A lysine on a loop of the spermine/spermidine acetyltransferase from Robinsoniella stands out in the site considered here: in the starting model, several side chains of a nanobody gather around it, and much of the nearby target surface is acidic. The structures and binding effects that follow, however plausible, are all computed, and none has been measured.

The target sequence is MKNNMEKSFNDSKKRTYVQVGENIEYHFEKVTKSNLQDILNLHLPEEQKHFIETPLECLKEAEELNDWQPRGIYYRDQLIGFTMYGEILSEKRVWMDRLLIDHKFQGQGHGKKALSSLIAYLFRKYSCSEIYLSLYPDNQRAFTLYENLGFMLNGELDTKGEQIMVLEKRTWLYNLENENRHYL

The starting nanobody is QVQLQESGGGLVQAGGSLRLSCAAAGRIDSGYAMGWFRQAPGKEREFVGTMLLISDRTYYADSVKGRFIISRDNAKNTVYLQMNSLKPEDTAVYYCAAGRARGGPPNSAAYWGQGTQVTVSS

A model of the two together, with the target as the first chain:
Amino acid sequence: MKNNMEKSFNDSKKRTYVQVGENIEYHFEKVTKSNLQDILNLHLPEEQKHFIETPLECLKEAEELNDWQPRGIYYRDQLIGFTMYGEILSEKRVWMDRLLIDHKFQGQGHGKKALSSLIAYLFRKYSCSEIYLSLYPDNQRAFTLYENLGFMLNGELDTKGEQIMVLEKRTWLYNLENENRHYL
Amino acid sequence: QVQLQESGGGLVQAGGSLRLSCAAAGRIDSGYAMGWFRQAPGKEREFVGTMLLISDRTYYADSVKGRFIISRDNAKNTVYLQMNSLKPEDTAVYYCAAGRARGGPPNSAAYWGQGTQVTVSS
């Protein structure tokens, strides 16, 4: 069998594949020794820190629960943020858990574009029909962003008391088709 | 397999304090959260507060912020809810829950206690 170094090297060069509407400028890279400190130094505005766990907290959780996939978010090879996703097999649900965009890169449309690319990738990677996330009720900016992408509240709360939203694949594909028609 | 048992409920005067305990039997992964929900008669179950076991970071519903404090004792595998400045509207059955800190609804991957009654008289 191939050693772990060669396998890790091949995996680290693999770009995240996205479906229709692909934005090749966004990449989701594994956390490695070479980017760990930069990921830990991602900075949120003070008023946002209470809405999301830190990258360190997420990495510690992923060490305990190995179905989580922590990733750095890159725009044109620049680290701009962090996310964590995975399939929780006991639920048969795919979660797009956290999206953190560094303060320096907020307000520039990166959040929506990175999310759109990640959503397309997750639907293909997991062959799933739904993607799940959660957010605090008073996080209006995140709620509006997710709602505009087609996420809808499903009436559930998670263990942290966050509201759960679900995106269906058919809704996602329908929205992509209508978006394209607007520009034709 | 995890079993949760609440204790410490009872009758208390408005303005008083009460401490609930949730003892866990069985291993709880440190990637889990442990927390509290409550349900008043005729109302839906509502979130009270939770603690991430990996970091001890806490989250609270707005209705209890500043009055309720979650802490834990790792040696006894127990999470506490200190309830201060109690109001009649805090009257409910309080449930301990444990589940994944991220992802998963409480009802599919979570463990629940049987509940303990808290009654706050005016």

Residues are numbered sequentially along each chain, without an antibody numbering scheme, which makes that target lysine Lys160. Mutations are always in the nanobody. Each variant is built on and compared with the baseline, the best design so far.

The first variant combines R100G and G104A in CDR3. Arg100 lies against the target's Leu65 and Ile88 and forms a salt bridge with Asp67, while the Gly104 backbone hydrogen-bonds to target Glu91. Together the mutations are predicted to destabilize the complex. Both new residues make backbone hydrogen bonds to target Thr159, but the arginine's packing and salt bridge are gone. That loss is a plausible cause, although the two mutations cannot be separated.

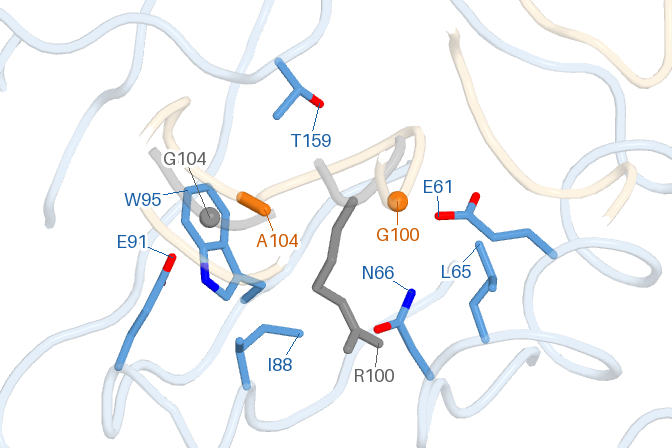
R100G and G104A near target Leu65, Ile88, Glu91 and Thr159, with old side chains in gray, new ones in orange and target residues in blue. These views use one predicted model apiece and draw its polar contacts as dashes; the text goes by what most predictions agree on, which may be fewer bonds.

R102L replaces a CDR3 arginine that touches the target's Trp68 and pairs with Glu53, Glu61 and Asp97, while sitting close to the positive Arg98 and Lys160. The prediction places this variant far below the baseline, with no reliable bound structure. A bulky, branched hydrocarbon may fit poorly among so many charged groups.

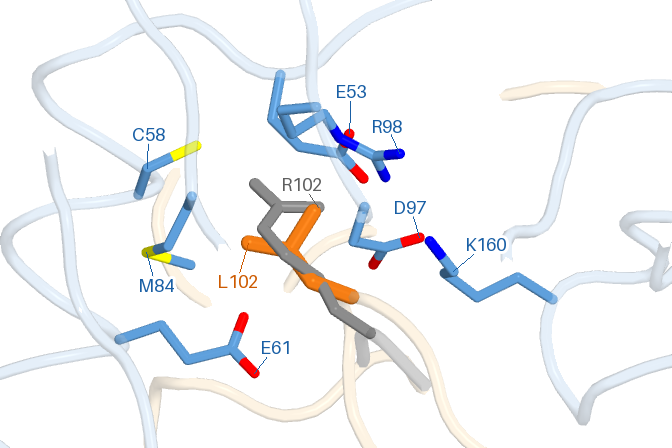
R102L with target Glu53, Glu61, Asp97, Arg98 and Lys160.

P105S removes a CDR3 proline that rests on the target's Arg93 and Glu156. It leaves the nanobody an about equally good binder in the model. The proline's packing disappears, and the Ser105 backbone takes over the hydrogen bond to target Glu91 from Gly104. The ring appears dispensable, but the baseline stays as it is.

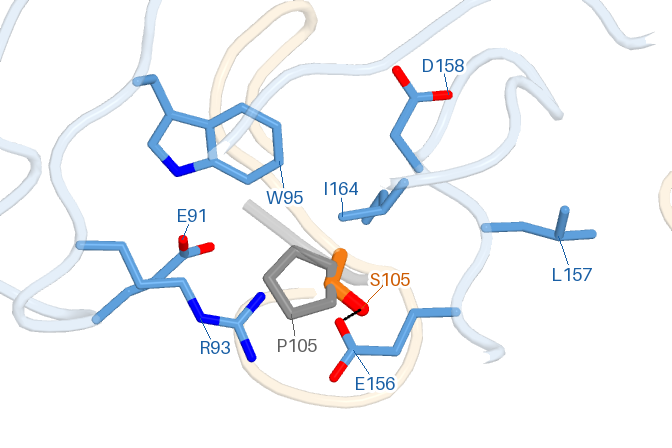
P105S with target Glu91, Arg93 and Glu156.

In CDR2, S55T adds a methyl group to a serine that touches and hydrogen-bonds to the target's Glu57. Predicted recognition of the target is poorer. Thr55 still contacts the glutamate but loses the hydrogen bond, perhaps because branching turns its hydroxyl away.

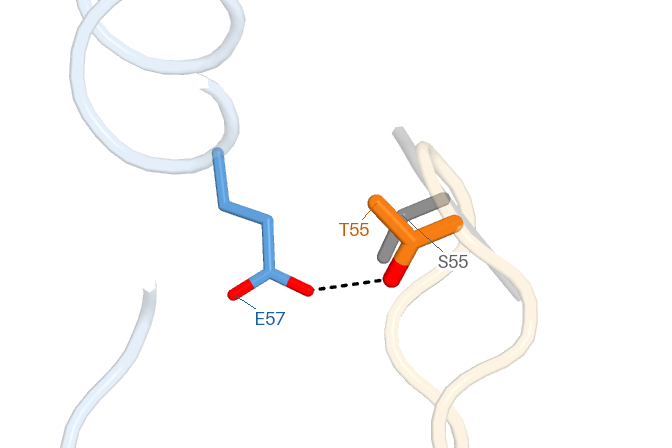
S55T beside target Glu57.

A101Y and S108Y put two tyrosines into CDR3. Ala101 only grazes the target's Glu61 and Lys160, and Ser108 has no lasting contact. With these mutations, the complex is expected to form far less readily. No dependable pose emerges. There may be too little room for a ring at 101, though either tyrosine could be responsible.

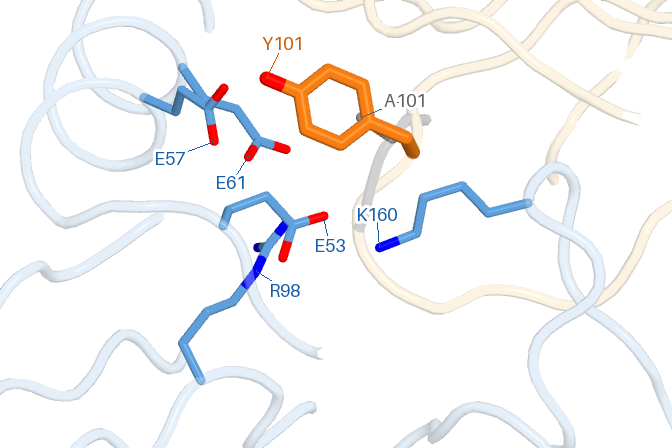
A101Y with target Glu53, Glu57, Glu61, Arg98 and Lys160.

A33G trims a CDR1 alanine that just brushes the target's Thr159. By prediction, it likely disfavors complex formation. Gly33 has no persistent target contact, but so small a loss hardly explains the result. The methyl group may help support the nanobody's own loops.

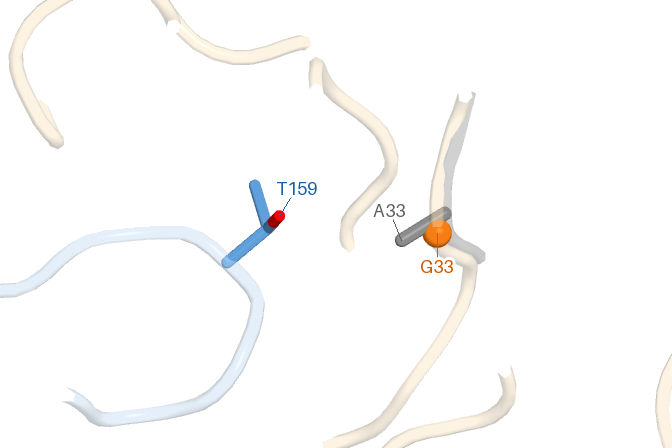
A33G near target Thr159.

T50L and I54Q alter CDR2, where Thr50 leans on the target's Lys160 and Ile54 on Lys60. The pair is computed to destabilize the complex severely, and the model cannot place the nanobody with confidence. Leucine could crowd Lys160, or glutamine could give up useful nonpolar contact with the stem of Lys60.

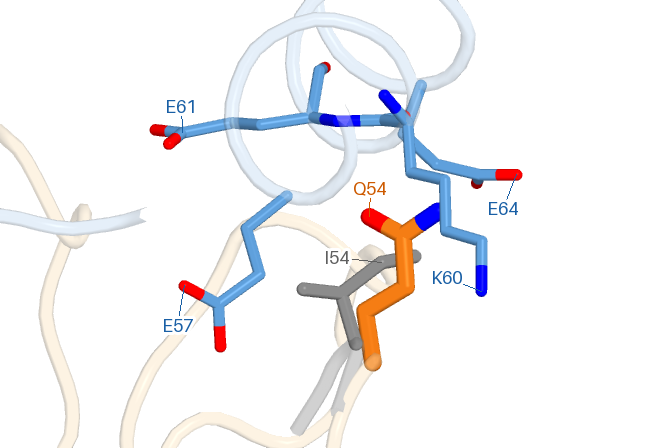
I54Q, with the variant laid onto the earlier design's pose, near target Glu57, Lys60, Glu61 and Glu64.

D29S and P105V come next. Asp29 in CDR1 touches the target's Leu65, and Pro105 lies on Arg93 and Glu156. The prediction puts this variant above the baseline, and both mutations are carried forward. Ser29 only skims target Glu64 and Leu65, while the Val105 backbone replaces Gly104 in bonding to Glu91. Serine at 105 made the same exchange without benefit, so that bond is an unlikely explanation. Removing a negative charge near Glu64 may help, but neither mutation can take sole credit.

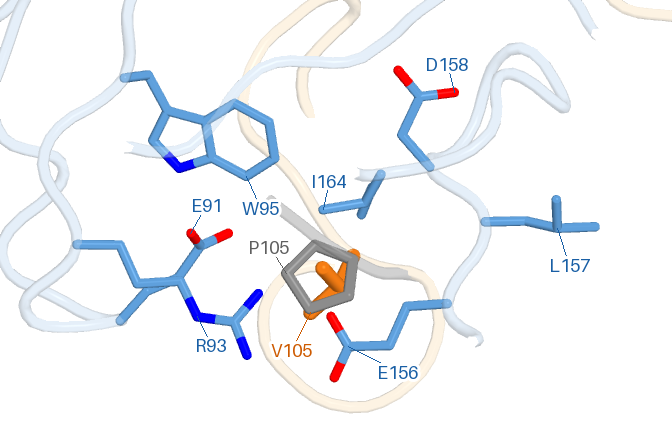
P105V with target Glu91, Arg93, Trp95 and Glu156.

G31F enlarges a CDR1 glycine lying lightly against the target's Glu61, Glu64 and Leu65, and R100K swaps the arginine that pairs with target Asp67 for lysine. These mutations leave the nanobody a much weaker predicted binder, without a trustworthy pose. Keeping the positive charge is not enough in this pairing. The phenyl ring may collide with the target helix, or lysine may lack the arginine's reach.

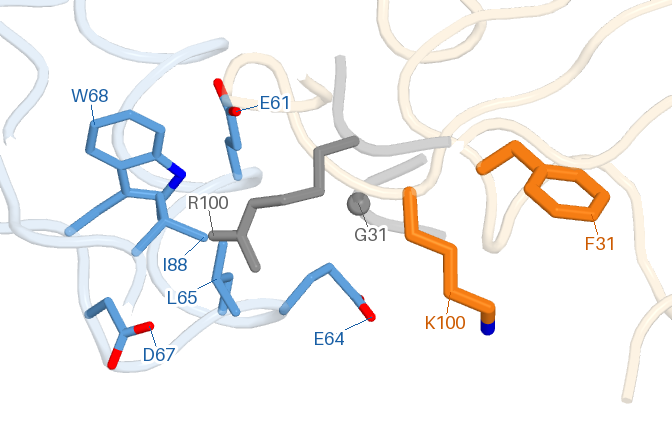
R100K and G31F with target Glu61, Glu64, Leu65, Asp67 and Ile88.

G99L adds a side chain near the start of CDR3, where glycine makes only glancing contact with the target's Thr159. Modelled recognition is far poorer, and no convincing complex is found. The loop may need the space or the backbone freedom that glycine provides.

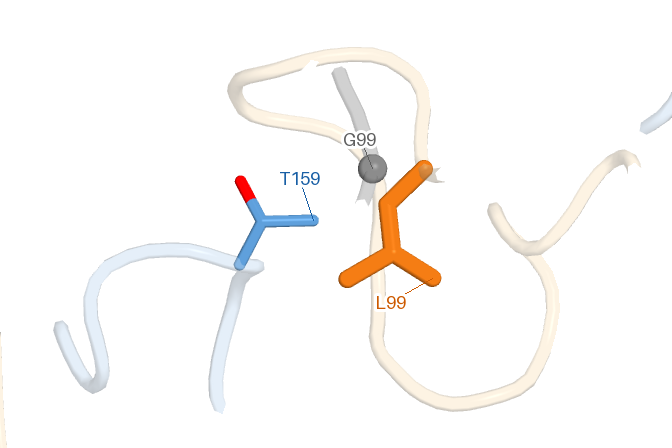
G99L near target Thr159.

R100L is paired with S108P. Arg100 still engages the target's Leu65, Asp67 and Ile88, and Ser108 now lightly touches Glu91. Upon these mutations, the complex is predicted to form much less readily. The bound arrangement is again uncertain. Leucine cannot make the salt bridge and proline may distort CDR3, so either could be at fault.

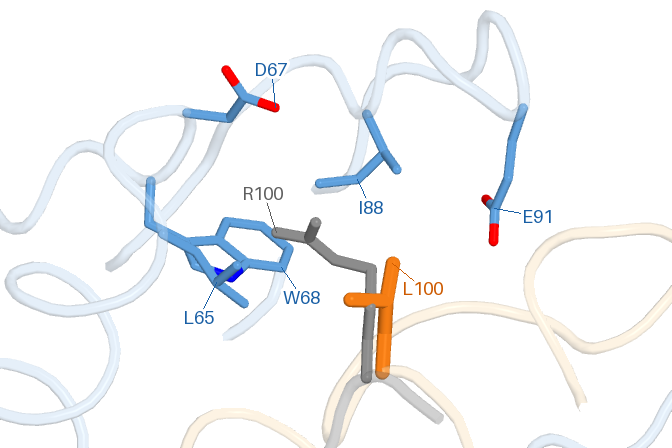
R100L with target Leu65, Asp67, Trp68 and Ile88.

R102A shortens the arginine that forms salt bridges with the target's Glu53, Glu61 and Asp97, close to Arg98 and Lys160. In the model it favors complex formation, and it joins the baseline. Ala102 packs against target Trp68 and bonds to Glu61 through its backbone, while the nanobody's Val105 gains contact with target Trp95. The salt bridges may have been offset by nearby positive charges and the cost of burying arginine. Since leucine fared so badly on the starting design, small size probably matters as well as loss of charge.

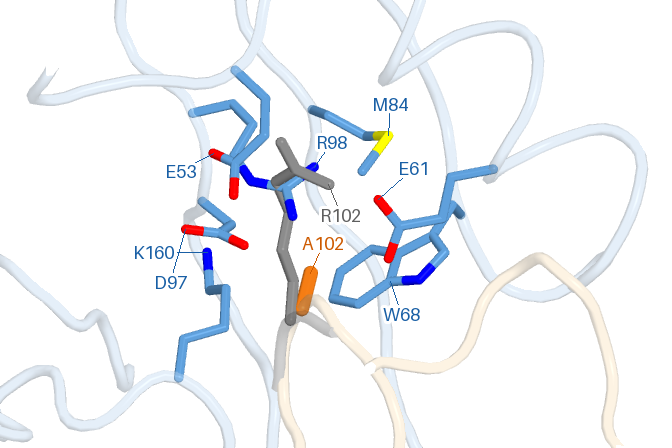
R102A with target Glu53, Glu61, Trp68, Asp97, Arg98 and Lys160.

I54V shortens the CDR2 isoleucine that now contacts the target's Glu57 and Lys60. The computed stability of the complex is essentially unchanged, and the mutation is not kept. Val54 holds those contacts and adds target Glu61. The nanobody's Arg57 gains a hydrogen bond to the backbone of target Ile52, while its Tyr59 loses one to target Glu53. Either branched nonpolar residue seems to serve.

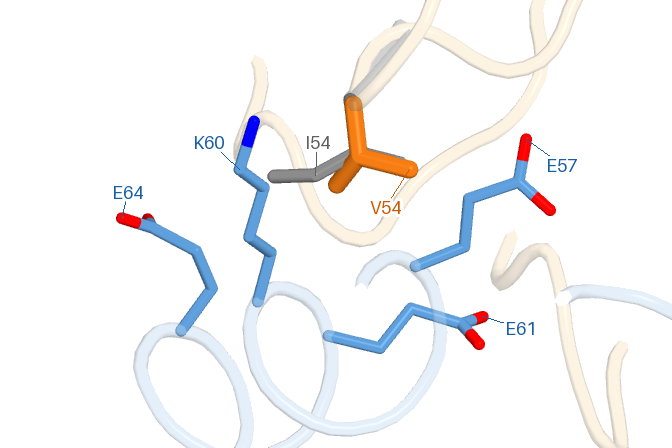
I54V with target Glu57, Lys60 and Glu61.

G104F replaces a glycine whose backbone, in this baseline, hydrogen-bonds to that of the target's Thr159. The variant is predicted to fall below the baseline. Phe104 lies against target Asp158 and the nanobody's Phe37 reaches Thr159, but the backbone bond is lost, as is the Tyr59 bond to target Glu53. The extra packing apparently cannot make up for a disturbed loop.

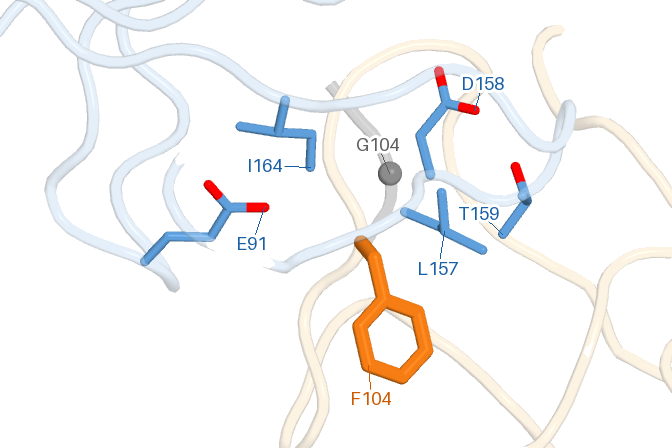
G104F with target Glu91, Asp158 and Thr159.

G103F fills the space beside a glycine that loosely borders the target's Trp68, Ile88, Glu91, Trp95 and Asp97. It leaves the nanobody a far weaker binder by prediction. Phe103 packs against target Trp68, Trp95, Asp97 and Arg98, and the nanobody's Ser29 gains a bond to target Glu64. However, Ser30 loses its packing on Glu64, Tyr59 its bond to Glu53, and Gly104 its bond to Thr159. The ring seems to make room for itself by displacing other parts of the nanobody.

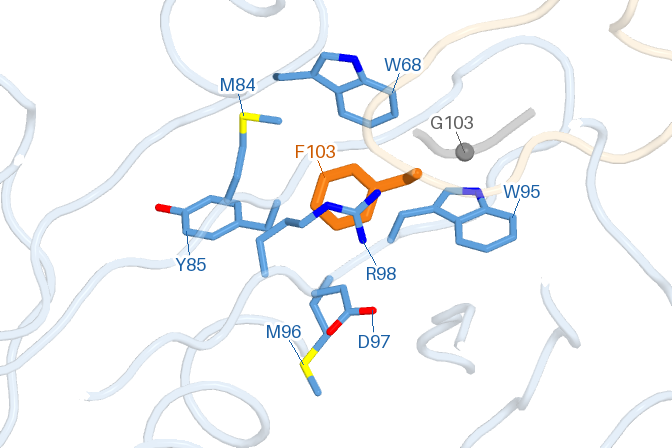
G103F with target Trp68, Trp95, Asp97 and Arg98.

P106V changes the CDR3 proline resting on the target's Leu157 and Asp158. Predicted recognition is better, and this variant becomes the baseline. Val106 keeps that packing, extends it to target Thr159 and forms a backbone-to-backbone hydrogen bond with Leu157. The nanobody's Val105 also gains contact with target Glu156, and its Ser29 bonds to Glu64. Proline has no backbone NH, so valine plausibly helps by supplying a donor while remaining compact and nonpolar.

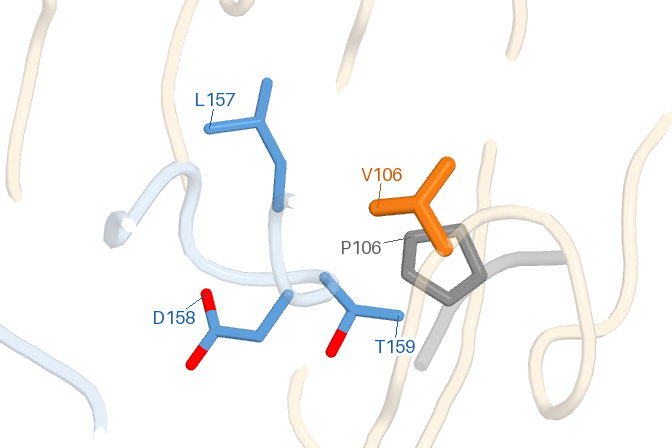
P106V with target Leu157, Asp158 and Thr159.

A101N and A102V enlarge neighboring alanines. The Ala101 backbone bonds to the target's Lys160, while Ala102 bonds to Glu61 and touches Trp68 and Asp97. The complex is expected to form about as readily, so the baseline is retained. Asn101 adds a hydrogen bond to target Glu61, and Val102 loses its own but reaches Trp95. Meanwhile, the nanobody's Arg100 loses its packing on target Leu65 and Ile88 and its bond to Thr159. Gains and losses appear to cancel.

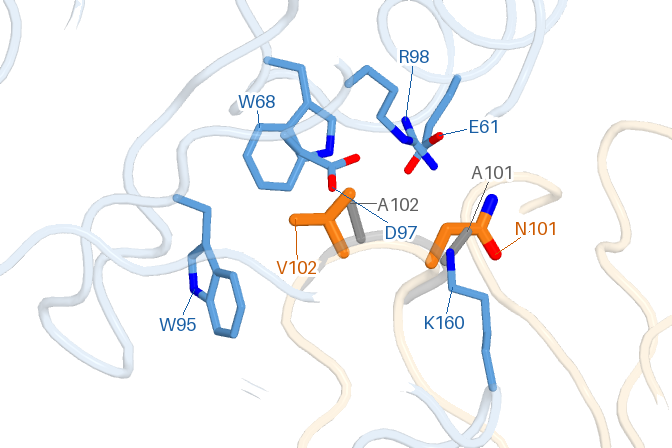
A102V and A101N with target Glu61, Trp68, Trp95, Asp97 and Lys160.

S29L and G104K replace the serine bonded to the target's Glu64 and the glycine bonded to its Thr159. According to the model, they strongly disfavor complex formation. Lys104 keeps the backbone bond but finds no salt bridge, and Leu29 makes only faint contact with target Glu64 and Leu65. The nanobody's Ser30 and Gly31 pick up bonds to Glu64, while Ser30 loses its packing there and Arg100 slips off target Ile88. These shifts do not clearly account for so large a drop.

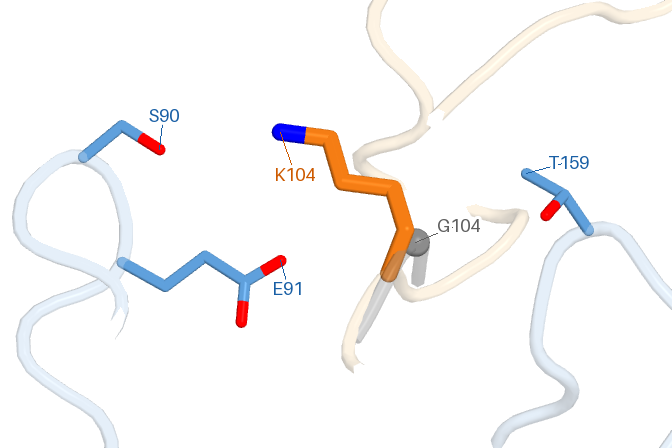
G104K with target Ser90, Glu91 and Thr159.

The best design overall carries D29S, R102A, P105V and P106V. It has a confidently modelled interface and is predicted to bind far better than the starting nanobody.

Its sequence is QVQLQESGGGLVQAGGSLRLSCAAAGRISSGYAMGWFRQAPGKEREFVGTMLLISDRTYYADSVKGRFIISRDNAKNTVYLQMNSLKPEDTAVYYCAAGRAAGGVVNSAAYWGQGTQVTVSS

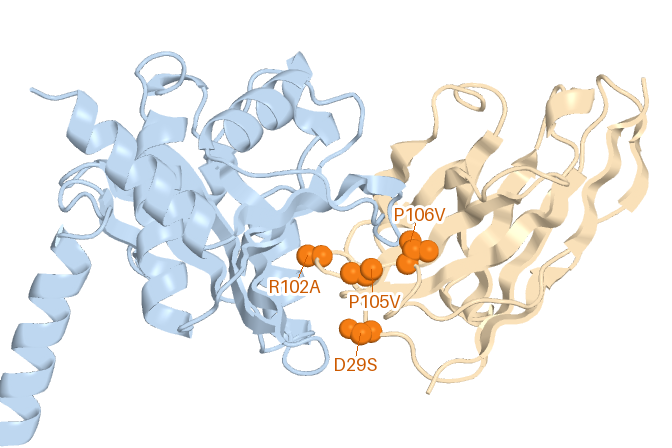
The whole final complex, with the target in pale blue, the nanobody in pale orange and the side chains that differ from the start as orange spheres.

Against this target, the predictions favor a compact CDR3 that follows the loop from Glu156 to Lys160 with its backbone. Nanobody positions 100, 101, 104 and 106 make backbone hydrogen bonds there, with valine preferred over proline at 106. Valine at 105 fits against the target's Trp95, Glu156 and Ile164. Position 102 does best small and neutral beside target Trp68, despite the surrounding acids. Arginine is worth keeping at 100, where it pairs with target Asp67, although its replacements were only tried alongside other mutations.

Outside CDR3, the favored design surrounds target Lys160 with the nanobody's Ala33, Phe47, Thr50 and Leu52. Along the acidic helix, serines at 29 and 55 offer hydroxyls to target Glu64 and Glu57, the nanobody's Arg57 adds a salt bridge to the latter, and isoleucine or valine at 54 covers target Lys60.

The predictions argue against large side chains in place of the nanobody's glycines at 99, 103 and 104, and against leucine at 102, threonine at 55 or glycine at 33. They also suggest caution with aromatic rings at 31 and 101. Extra contact seems to help here only when the existing loop contacts can stay in place.